Client: The target is a DUF1330 domain-containing protein from Burkholderiaceae, a member of a family whose name marks its function as unknown. The sequence may be one domain of the full protein.
Target sequence: MSAYVVAEVEVKDRAAYESYLPIAAEALKIYGGKFIARGGVAEALEGEPAKPRVVIIEFASAEQARRWHSSPEYAPGLKMRQAAADARLLLVDGL
The binder is an antibody Fv, a heavy chain (HC) and a light chain (LC), each numbered sequentially from its own first residue.
Starting HC and LC: VH: QVQLVQSGAEVKKPGSSVKVSCKTSGGDIEFIAVNWVRQAPGQGPEWMGRVLFIGGNTNYAQKFQGRITITADKSTSTAYMELSSLTSEDTAIYYCARGPIDFPYDQLDYWGQGTLVTVSS VL: QSVLTQPPSASGTPGQRVTISCSGSSSNSGRFDPNWYQHLPGTAPKLLMSSDGNRPSGVPARFSGSKSGTSASLAISGLRSEDEADYYCASIDFSTRSLVFGGGTKLTVL

This is the structural model for those sequences.
């Protein structure tokens, strides 16, 4: 059963965030994460405004998504992102 | 250092097409989107569209739908913008500008030198 | 067609502080975070402030941005003659899902 990481990101330090992106991309490749939404316009239809950057990443399972997020390959990137941005990451079951 | 170099000025007749090139250097091309923005005399800038080098995905401003084609050649790090059915209202300086793929359209941090396209009857 | 409203002109004397406003009608539930560009005649536009609040490297600290509701401002302190330029705000127009520039503000340094 596929699972999805939905990330809402507000970047505070652009240069630091851009340094993070290659590390994040490499870790996603290793753990089989695939972007299904990236770099597009995010609009709040209701409720609070959407954060400027919304990303959706598909994984083969929720377990694989957790392995990615806690992985040694992502760990340096995780620290960089948390220092460079305010973010909310949700792990959502697919069908 | 990121750099965008555009093809030279062009003079075109009404009804014809123009194709402007934008060669990028520096930076990781897999994280680059090339945007096209024009500015006619006495007017503000007007966004035309963008292309991602990875995957070749495009977004076009509605005004240009049907007569604009934006492409990217990853092997040469070059993006192209083709505008057809030209009129005198298309006389402008055409800029390419880099935006990171992960930020939609609104952070154009490096710009080409501009290409003057003159459409004369 | 433009959903971003700027005053057509602004002026100041060297050393003064000038602000340039930008009003938007963004449909992102009222969130308005424009970019700011400086355009010197004969050159390409230059990004001064990004929508995420960052000032690109090489932009002097005397340029700053602020926002409130559907309005934003670019402030230039310690005004200098080289700041005489056109200034544009830019933002996503959610109804067309495209980038839109304001009409621009011509800043004159007296």
């Amino acid at each position: 059963m596929s699972a999805y990481v939905v990330a809402e990101v507000e970047v505070k330090d652009r240069a630091a965030y851009e340094s993070y992106l290659p590390i994040a991309a490499e870790a996603l490749k290793i753990y089989g994460g695939k972007f299904i939404a990236r770099g597009g316009v995010a609009e709040a239809l209701e409720g609070e405004p959407a954060k400027p950057r919304v990303v959706i990443i598909e994984f083969a399972s929720a377990e694989q998504a957790r392995r990615w997020h806690s992985s040694p390959e992502y760990a340096p990137g995780l620290k960089m992102r948390q220092a460079a941005a305010d973010a909310r990451l949700l792990l959502v079951d697919g069908l | 250092q990121v750099q965008l170099v555009q093809s030279g000025a062009e003079v075109k007749k009404p009804g014809s097409s123009v194709k402007v090139s934008c060669k990028t250097s520096g930076g990781d091309i897999e994280f680059i989107a090339v945007n096209w923005v024009r500015q006619a005399p006495g007017q503000g800038p007007e966004w035309m569209g963008r292309v991602l080098f990875i995957g070749g995905n495009t977004n076009y401003a509605q005004k240009f739908q049907g007569r604009i084609t934006i492409t990217a050649d990853k092997s040469t790090s070059t993006a192209y913008m083709e505008l057809s059915s030209l009129t005198s209202e298309d006389t402008a300086i055409y800029y390419c500008a880099r935006g990171p793929i992960d930020f939609p359209y609104d952070q154009l941090d490096y710009w080409g030198q501009g290409t003057l396209v003159t459409v004369s009857s | 067609q433009s959903v971003l409203t700027q005053p057509p002109s602004a002026s100041g004397t060297p050393g003064q502080r000038v602000t340039i406003s930008c009003s938007g009608s963004s449909s992102n539930s009222g969130r308005f975070d424009p970019n700011w560009y400086q355009h010197l005649p004969g050159t390409a536009p230059k990004l001064l402030m990004s929508s995420d609040g960052n000032r690109p490297s090489g932009v002097p600290a005397r340029f700053s941005g602020s926002k409130s509701g559907t309005s934003a401002s670019l402030a230039i302190s310690g005004l200098r003659s080289e700041d005489e330029a056109d200034y544009y705000c830019a933002s996503i127009d959610f109804s067309t899902r495209s980038l839109v520039f304001g009409g621009g503000t011509k800043l004159t340094v007296l």
Where does the binder sit?

Consultant: On a surface built from helix residues such as R14, Y17, L21, P22 and A25, strand residues V11, R38 and R53, and two loops, around G39 to E43 and P49 to P52. It mixes greasy patches with charged side chains, mostly positive. HC covers the helices and strands, while LC leans towards the loops. Bear in mind that the structures and every verdict on binding are computed from a modelled interface, not measured.

Client: The first round pairs HC D to G at position 109 with LC D to L at position 52. Is this pair deleterious to binding of the target?

Consultant: Yes, it is predicted to be deleterious, so the working design stays as it is. HC D109, in CDR-H3, has no lasting target contact, and neither does G109. LC D52, in CDR-L2, only grazes target V11 and R14; L52 rests more fully on both, and neighbouring LC S51 gains an H-bond to R14. In exchange, HC F31 loses L21 and HC Q107 loses its packing on R14. One plausible reason is that leucine gives up a negative charge beside positive R14, but the pair is not separated.

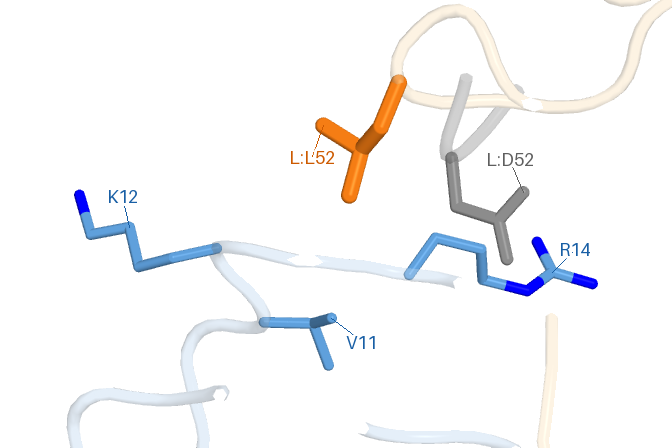
LC D52L, with the old side chain in gray, the new one in orange and target residues V11, K12 and R14 in blue. The close-ups each come from a single predicted structure, whose polar contacts are dashed; a bond that most other predictions lack is treated as absent in the text.

Client: Next come HC F to W at position 31, LC S to T at position 27 and LC N to D at position 28. Is binding tightened or loosened?

Consultant: Loosened, and by a wide margin, in the prediction; none of the three is kept. HC F31, in CDR-H1, lies against target L21, P22 and A25. In CDR-L1, the S27 side chain H-bonds to E43, while N28 H-bonds to the backbone of A44 and touches P49. With the substitutions, the model cannot settle on a placement, so there are no new contacts to trust. Tryptophan may be too bulky for the spot phenylalanine fills, though the light-chain changes could equally share the blame.

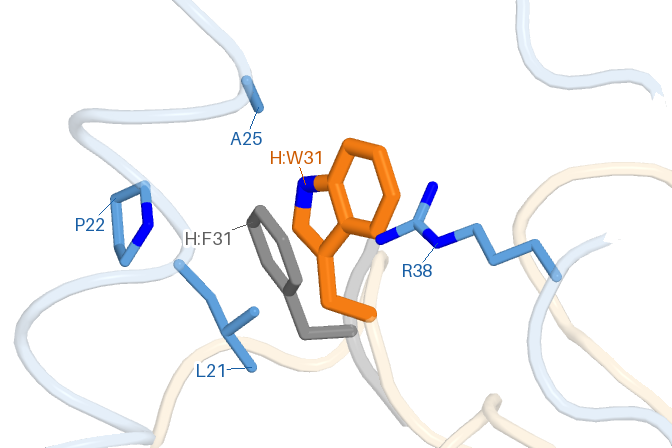
HC F31W laid onto the earlier design's pose, near target L21, P22, A25 and R38.

Client: Now HC Q to A at position 107 and LC N to T at position 28. Is this variant worse at binding than the working design?

Consultant: No, it is predicted to be better, and both substitutions carry forward. That is surprising from the contacts. Q107, in CDR-H3, H-bonds to target R14 and packs against it; A107 merely brushes it. LC N28 gives up its H-bond to the A44 backbone and its contact with P49, and T28 has no lasting contact of its own. HC D102 also loses packing on R38. Nothing in the contacts explains the gain. It does suggest that the polar contacts given up here are not essential.

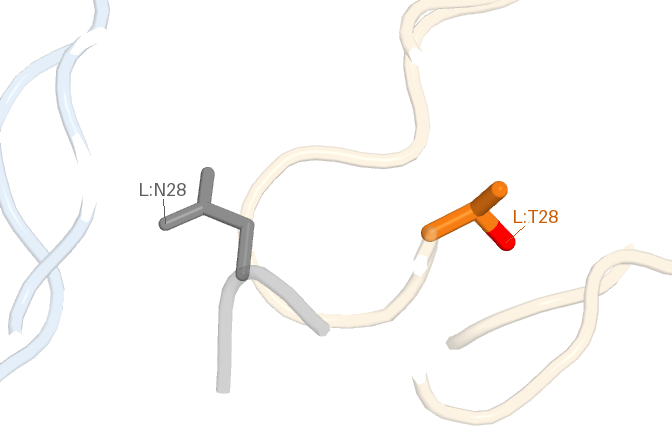
LC N28T, old binder laid onto the new pose, with no target residue close enough to be drawn.

Client: The following round combines HC E to M at position 30, HC R to L at position 50 and HC D to S at position 106. Can you tell me whether that improves or worsens binding?

Consultant: It worsens it, by a large predicted margin, and the working design is unchanged. E30, in CDR-H1, forms a salt bridge with target K29; D106, in CDR-H3, forms one with R14; and the R50 side chain, in CDR-H2, H-bonds to the G39 backbone. M30, S106 and L50 replace none of these. HC D102 also loses its salt bridge with R53 and its packing on L21, while F103 trades E18 for R53. Removing two negative charges that face positive residues is a likely cause, though the round doesn't isolate either one.

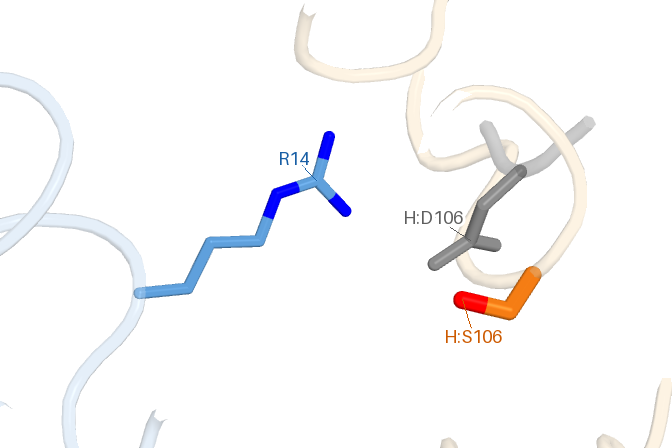
HC D106S beside target R14.

Client: Then HC F to Y at position 31, with LC P to G at position 56. Is binding preserved in this variant?

Consultant: No, it is predicted to be reduced, and neither substitution is adopted. Y31 still lies on target L21 and P22 but no longer on A25. LC position 56, in CDR-L2, touches nothing on the target with either residue. Tyrosine's hydroxyl probably suits this greasy patch less well than plain phenylalanine, although the glycine's part cannot be ruled out.

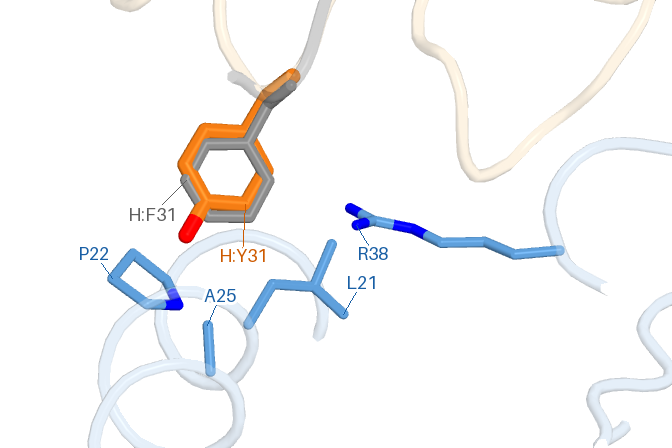
HC F31Y near target L21, P22, A25 and R38.

Client: HC L to K at position 52 and HC A to F at position 107 come next. Does this raise, lower or preserve binding?

Consultant: It lowers it, and the predicted drop is large; the working design keeps L52 and A107. L52, in CDR-H2, lightly touches target R38, and K52 has no lasting contact. F107 packs on R14, which A107 only grazes. Around them, F31 swaps L21 for R38, D102 gains packing on R38, F103 swaps E18 for R53, and R50 loses its H-bond to the G39 backbone. A positive lysine near positive R38 is a reasonable suspect. The added phenylalanine contact, at any rate, does not rescue the pair.

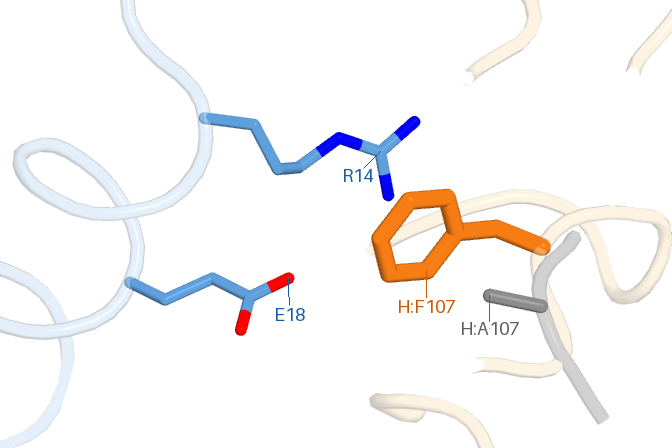
HC A107F near target R14 and E18.

Client: What about HC P to R at position 104 with HC Y to P at position 105? Is that deleterious?

Consultant: Yes, predicted deleterious, and not carried forward. Both sit in CDR-H3. P104 packs on target G39, whereas R104 just skims P52. Y105 packs on V41, and P105 covers G39, G40 and V41. The pose shifts, though: F31 leaves L21, P22 and A25 for R38. HC D109 picks up a salt bridge with R14, while LC D52 ends up near E10, which is also negative. The likeliest cost is the loss of F31's greasy contacts, which the new ones don't seem to repay.

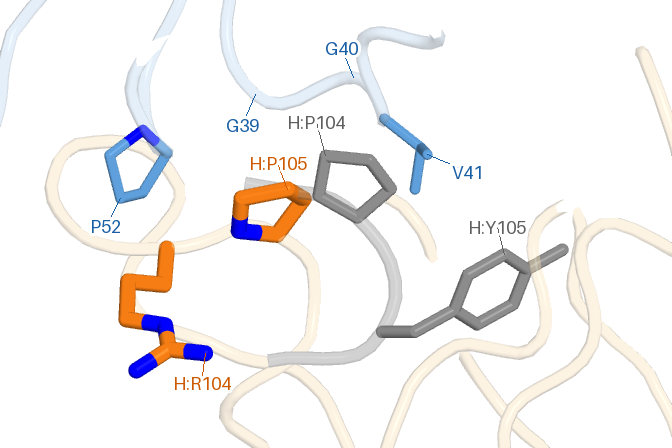
HC P104R and Y105P, old binder laid onto the new pose, near target G39, G40, V41 and P52.

Client: The next round has HC L to A at position 52, LC G to D at position 30 and LC P to L at position 56. Is binding tightened or loosened?

Consultant: Tightened, according to the prediction, and all three join the working design. Yet none of the new residues holds a lasting target contact. HC L52 had only touched R38 lightly, LC G30, in CDR-L1, had done the same with P49, and LC P56 had touched nothing. Elsewhere, F31 and D102 gain packing on R38 and F103 swaps E18 for R53. R50 loses its H-bond to the G39 backbone, and LC R97 loses one to the V41 backbone. Those same gains appear with L52K and A107F, which scores far worse, so they can't explain the improvement.

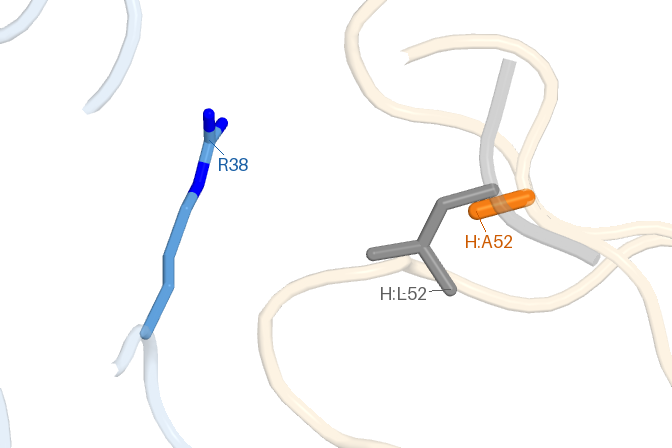
HC L52A near target R38.

Client: Now HC P to W at position 100 and HC P to R at position 104. Is the variant worse than the working design?

Consultant: Yes, it is predicted to be worse, and both prolines stay. P100, in CDR-H3, lightly touches target R14 and E18, while W100 packs on E18 and L21. R104 keeps G39, adds G40 and makes a backbone-to-backbone H-bond with G39. The only listed loss is F31's packing on R38. On contacts alone this looks like a gain, so they don't account for the result. It is a useful warning that more contact need not mean better predicted binding.

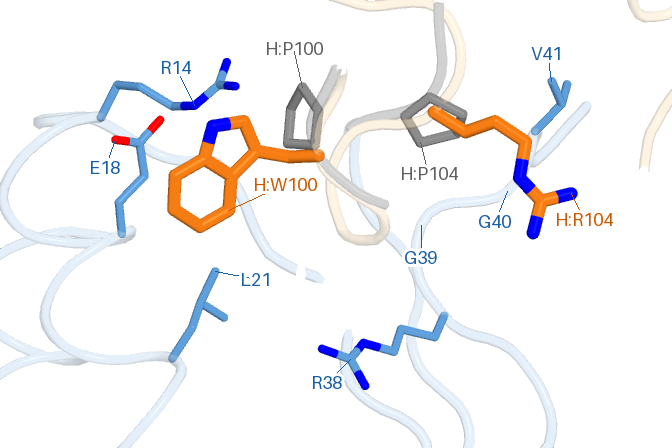
HC P100W and P104R near target R14, E18, L21, R38, G39, G40 and V41.

Client: HC E to D at position 30 and HC P to H at position 104 follow. Does that improve or worsen binding?

Consultant: It worsens it, with a large predicted loss, and the working design holds. E30 has its salt bridge with target K29 and P104 its packing on G39. The variant has no dependable placement, so the fate of either contact is unknown. Aspartate keeps the negative charge but is shorter, and may not reach K29 as well. Histidine may be at fault instead.

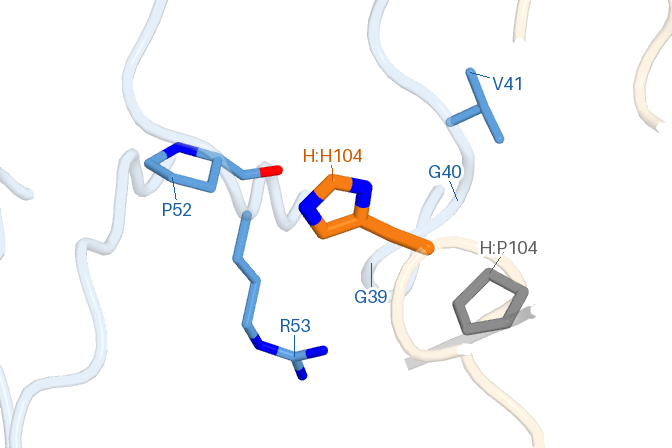
HC P104H laid onto the earlier design's pose, near target G39, G40, V41, P52 and R53.

Client: Then HC N to T at position 57 and HC L to F at position 108. Is binding preserved?

Consultant: Preserved and improved, by prediction, so T57 and F108 are carried forward. Position 57 is in CDR-H2 and 108 in CDR-H3, and neither has a lasting target contact before or after. What changes is at a distance: the LC R97 side chain regains its H-bond to the V41 backbone, and F31 lets go of R38. Any benefit must be indirect, and the contacts don't show how it arises.

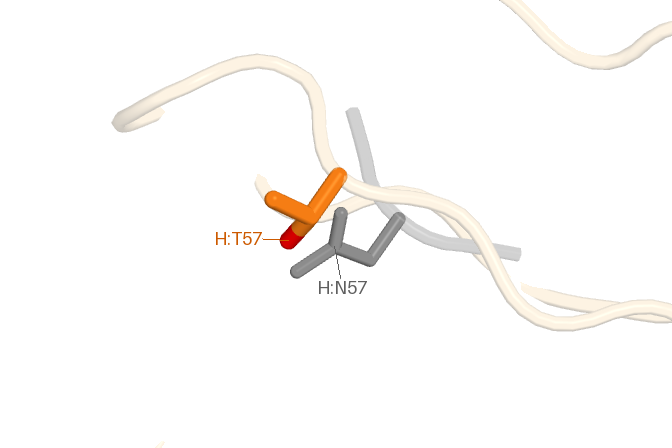
HC N57T, with no target residue close enough to be drawn.

Client: Turning to the light chain: R to I at position 31 and R to E at position 97. Does this raise, lower or preserve binding?

Consultant: It lowers it, by a large predicted margin; both arginines remain. R31, in CDR-L1, H-bonds to the A50 backbone and packs on P52. R97, in CDR-L3, H-bonds to the V41 backbone, packs on V41 and forms a salt bridge with E43. The variant adopts a different pose, in which I31 lies on K29 and I30 and E97 has no lasting contact. A glutamate facing target E43 would set like charges together, which probably disfavours the original pose.

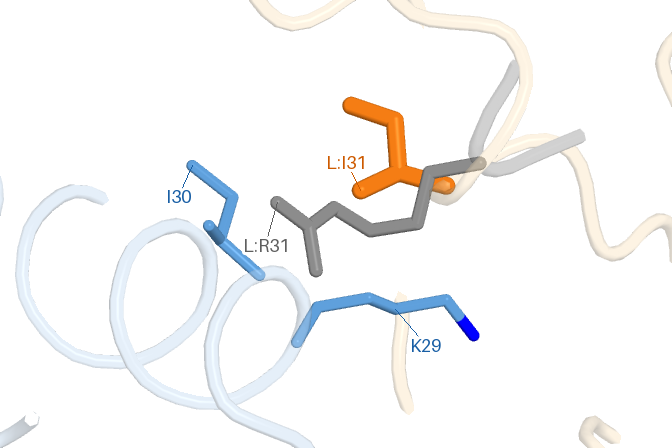
LC R31I, old binder laid onto the new pose, near target K29 and I30.

Client: Next, HC D to Y at position 102, again with LC R to I at position 31. Is it deleterious?

Consultant: Yes, and strongly so in the prediction; the working design is unchanged. D102, in CDR-H3, packs on target L21, R38 and R53, forms salt bridges with both arginines and makes an H-bond to R53 through its own backbone. The variant yields no reliable placement. Tyrosine has no negative charge to offer the two arginines, which is a likely part of the problem, but I31 is present too.

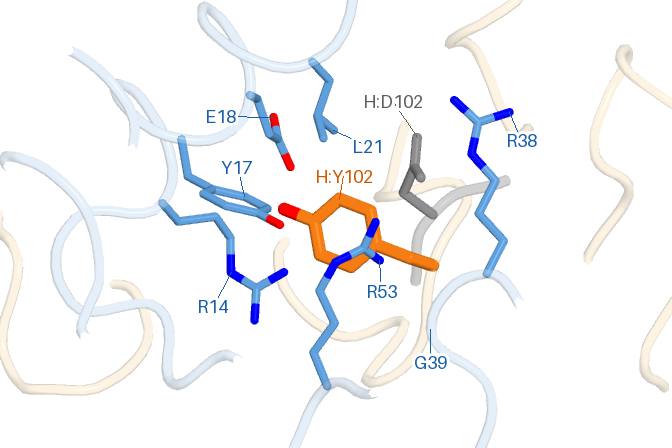
HC D102Y near target R14, Y17, E18, L21, R38, G39 and R53.

Client: And HC D to L at position 102, LC S to E at position 51 and LC R to V at position 97? Tightened or loosened?

Consultant: Loosened, again heavily, by prediction, and nothing is adopted. The D102 salt bridges are at stake once more, as are R97's links to target V41 and E43. LC S51, in CDR-L2, only skims R14. The model finds no trustworthy pose. Leucine and valine cannot supply the charges that D102 and R97 bring, which fits the loss without saying which matters more.

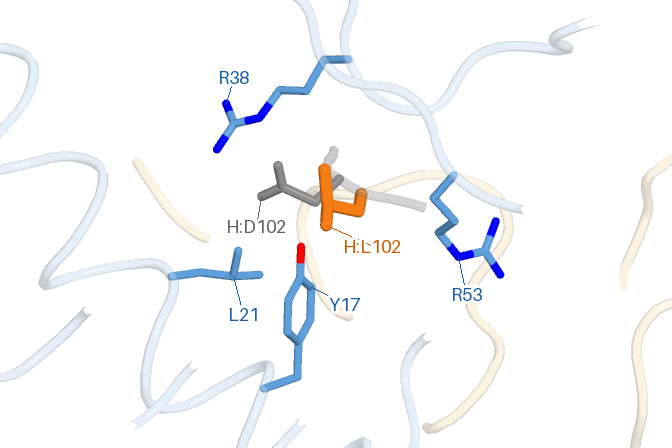
HC D102L near target Y17, L21, R38 and R53.

Client: Now HC E to W at position 30 and HC F to V at position 31. Is this variant worse than the working design?

Consultant: Yes, predicted to be much worse, so E30 and F31 stay. W30 loses the salt bridge with target K29, and V31 has no lasting contact where F31 covers L21, P22 and A25. The light chain suffers as well: F94 leaves E43, and R97 loses its packing on V41 and its H-bond to the V41 backbone. Valine is probably too small to cover the patch, while tryptophan lacks the charge for K29.

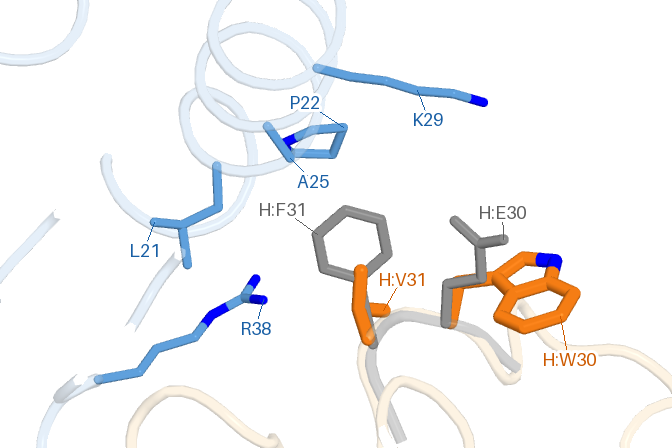
HC E30W and F31V near target L21, P22, A25, K29 and R38.

Client: Then HC I to A at position 101, HC A to G at position 107 and LC S to R at position 50. Does that improve or worsen binding?

Consultant: It worsens it, with another large predicted drop, and none is kept. I101, in CDR-H3, packs on target R38, which A101 scarcely reaches. A107's light touch on R14 disappears with glycine. LC S50, a framework residue, has no target contact, but R50 brings a positive charge close to positive R14. F31 also exchanges A25 for R38. Repulsion at R14 is a fair suspicion, with the smaller side chain at 101 a possible contributor.

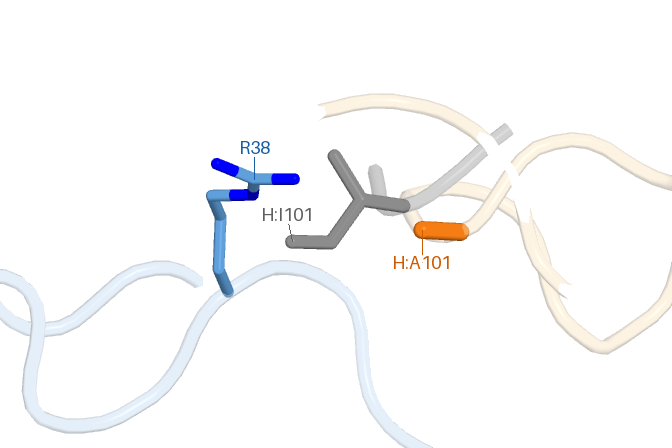
HC I101A near target R38.

Client: So which design is the overall best?

Consultant: The one formed when N57T and L108F join HC Q107A and L52A and LC N28T, G30D and P56L. It is predicted to bind far better than the start, with a confident modelled interface.
Final HC and LC: VH: QVQLVQSGAEVKKPGSSVKVSCKTSGGDIEFIAVNWVRQAPGQGPEWMGRVAFIGGTTNYAQKFQGRITITADKSTSTAYMELSSLTSEDTAIYYCARGPIDFPYDAFDYWGQGTLVTVSS VL: QSVLTQPPSASGTPGQRVTISCSGSSSTSDRFDPNWYQHLPGTAPKLLMSSDGNRLSGVPARFSGSKSGTSASLAISGLRSEDEADYYCASIDFSTRSLVFGGGTKLTVL

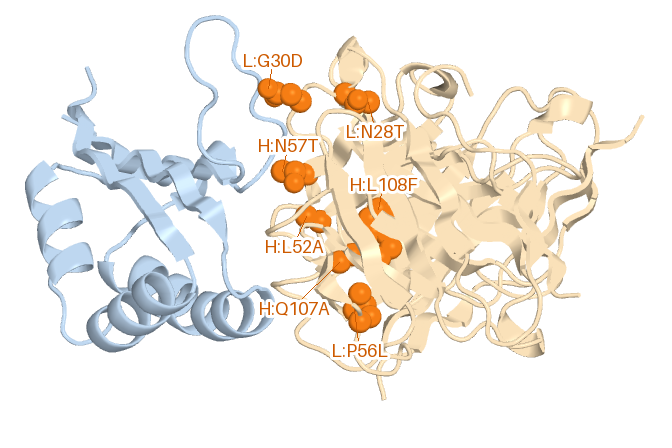
The whole final complex, with the target in pale blue, the binder in pale orange and the side chains that differ from the start as orange spheres.

Client: What does this target want from a binder?

Consultant: The predictions favor negative charge on HC against the target's positive residues: D102 for R38 and R53, D106 for R14, E30 for K29. Every replacement tried at these positions falls far short, always alongside other changes.

They favor phenylalanine at HC 31, over L21, P22 and A25; tryptophan, tyrosine and valine all appear in losing variants. I101 on R38, P104 on G39 and Y105 on V41 also look worth keeping. F103, reaching V11, R14, Y17 and R53, is never varied, so its case rests on contacts alone.

On LC, they favor arginine at 97, for V41 and E43, and at 31, for A50 and P52. I92 and F94 cover V41 untested.

Avoid adding positive charge near R14 or R38, or negative charge near E43. Don't chase contact for its own sake: alanine at HC 107 does better than a residue gripping R14, and several gains come from positions that don't touch the target. Since substitutions always arrive together, treat each of these as a lead to test singly.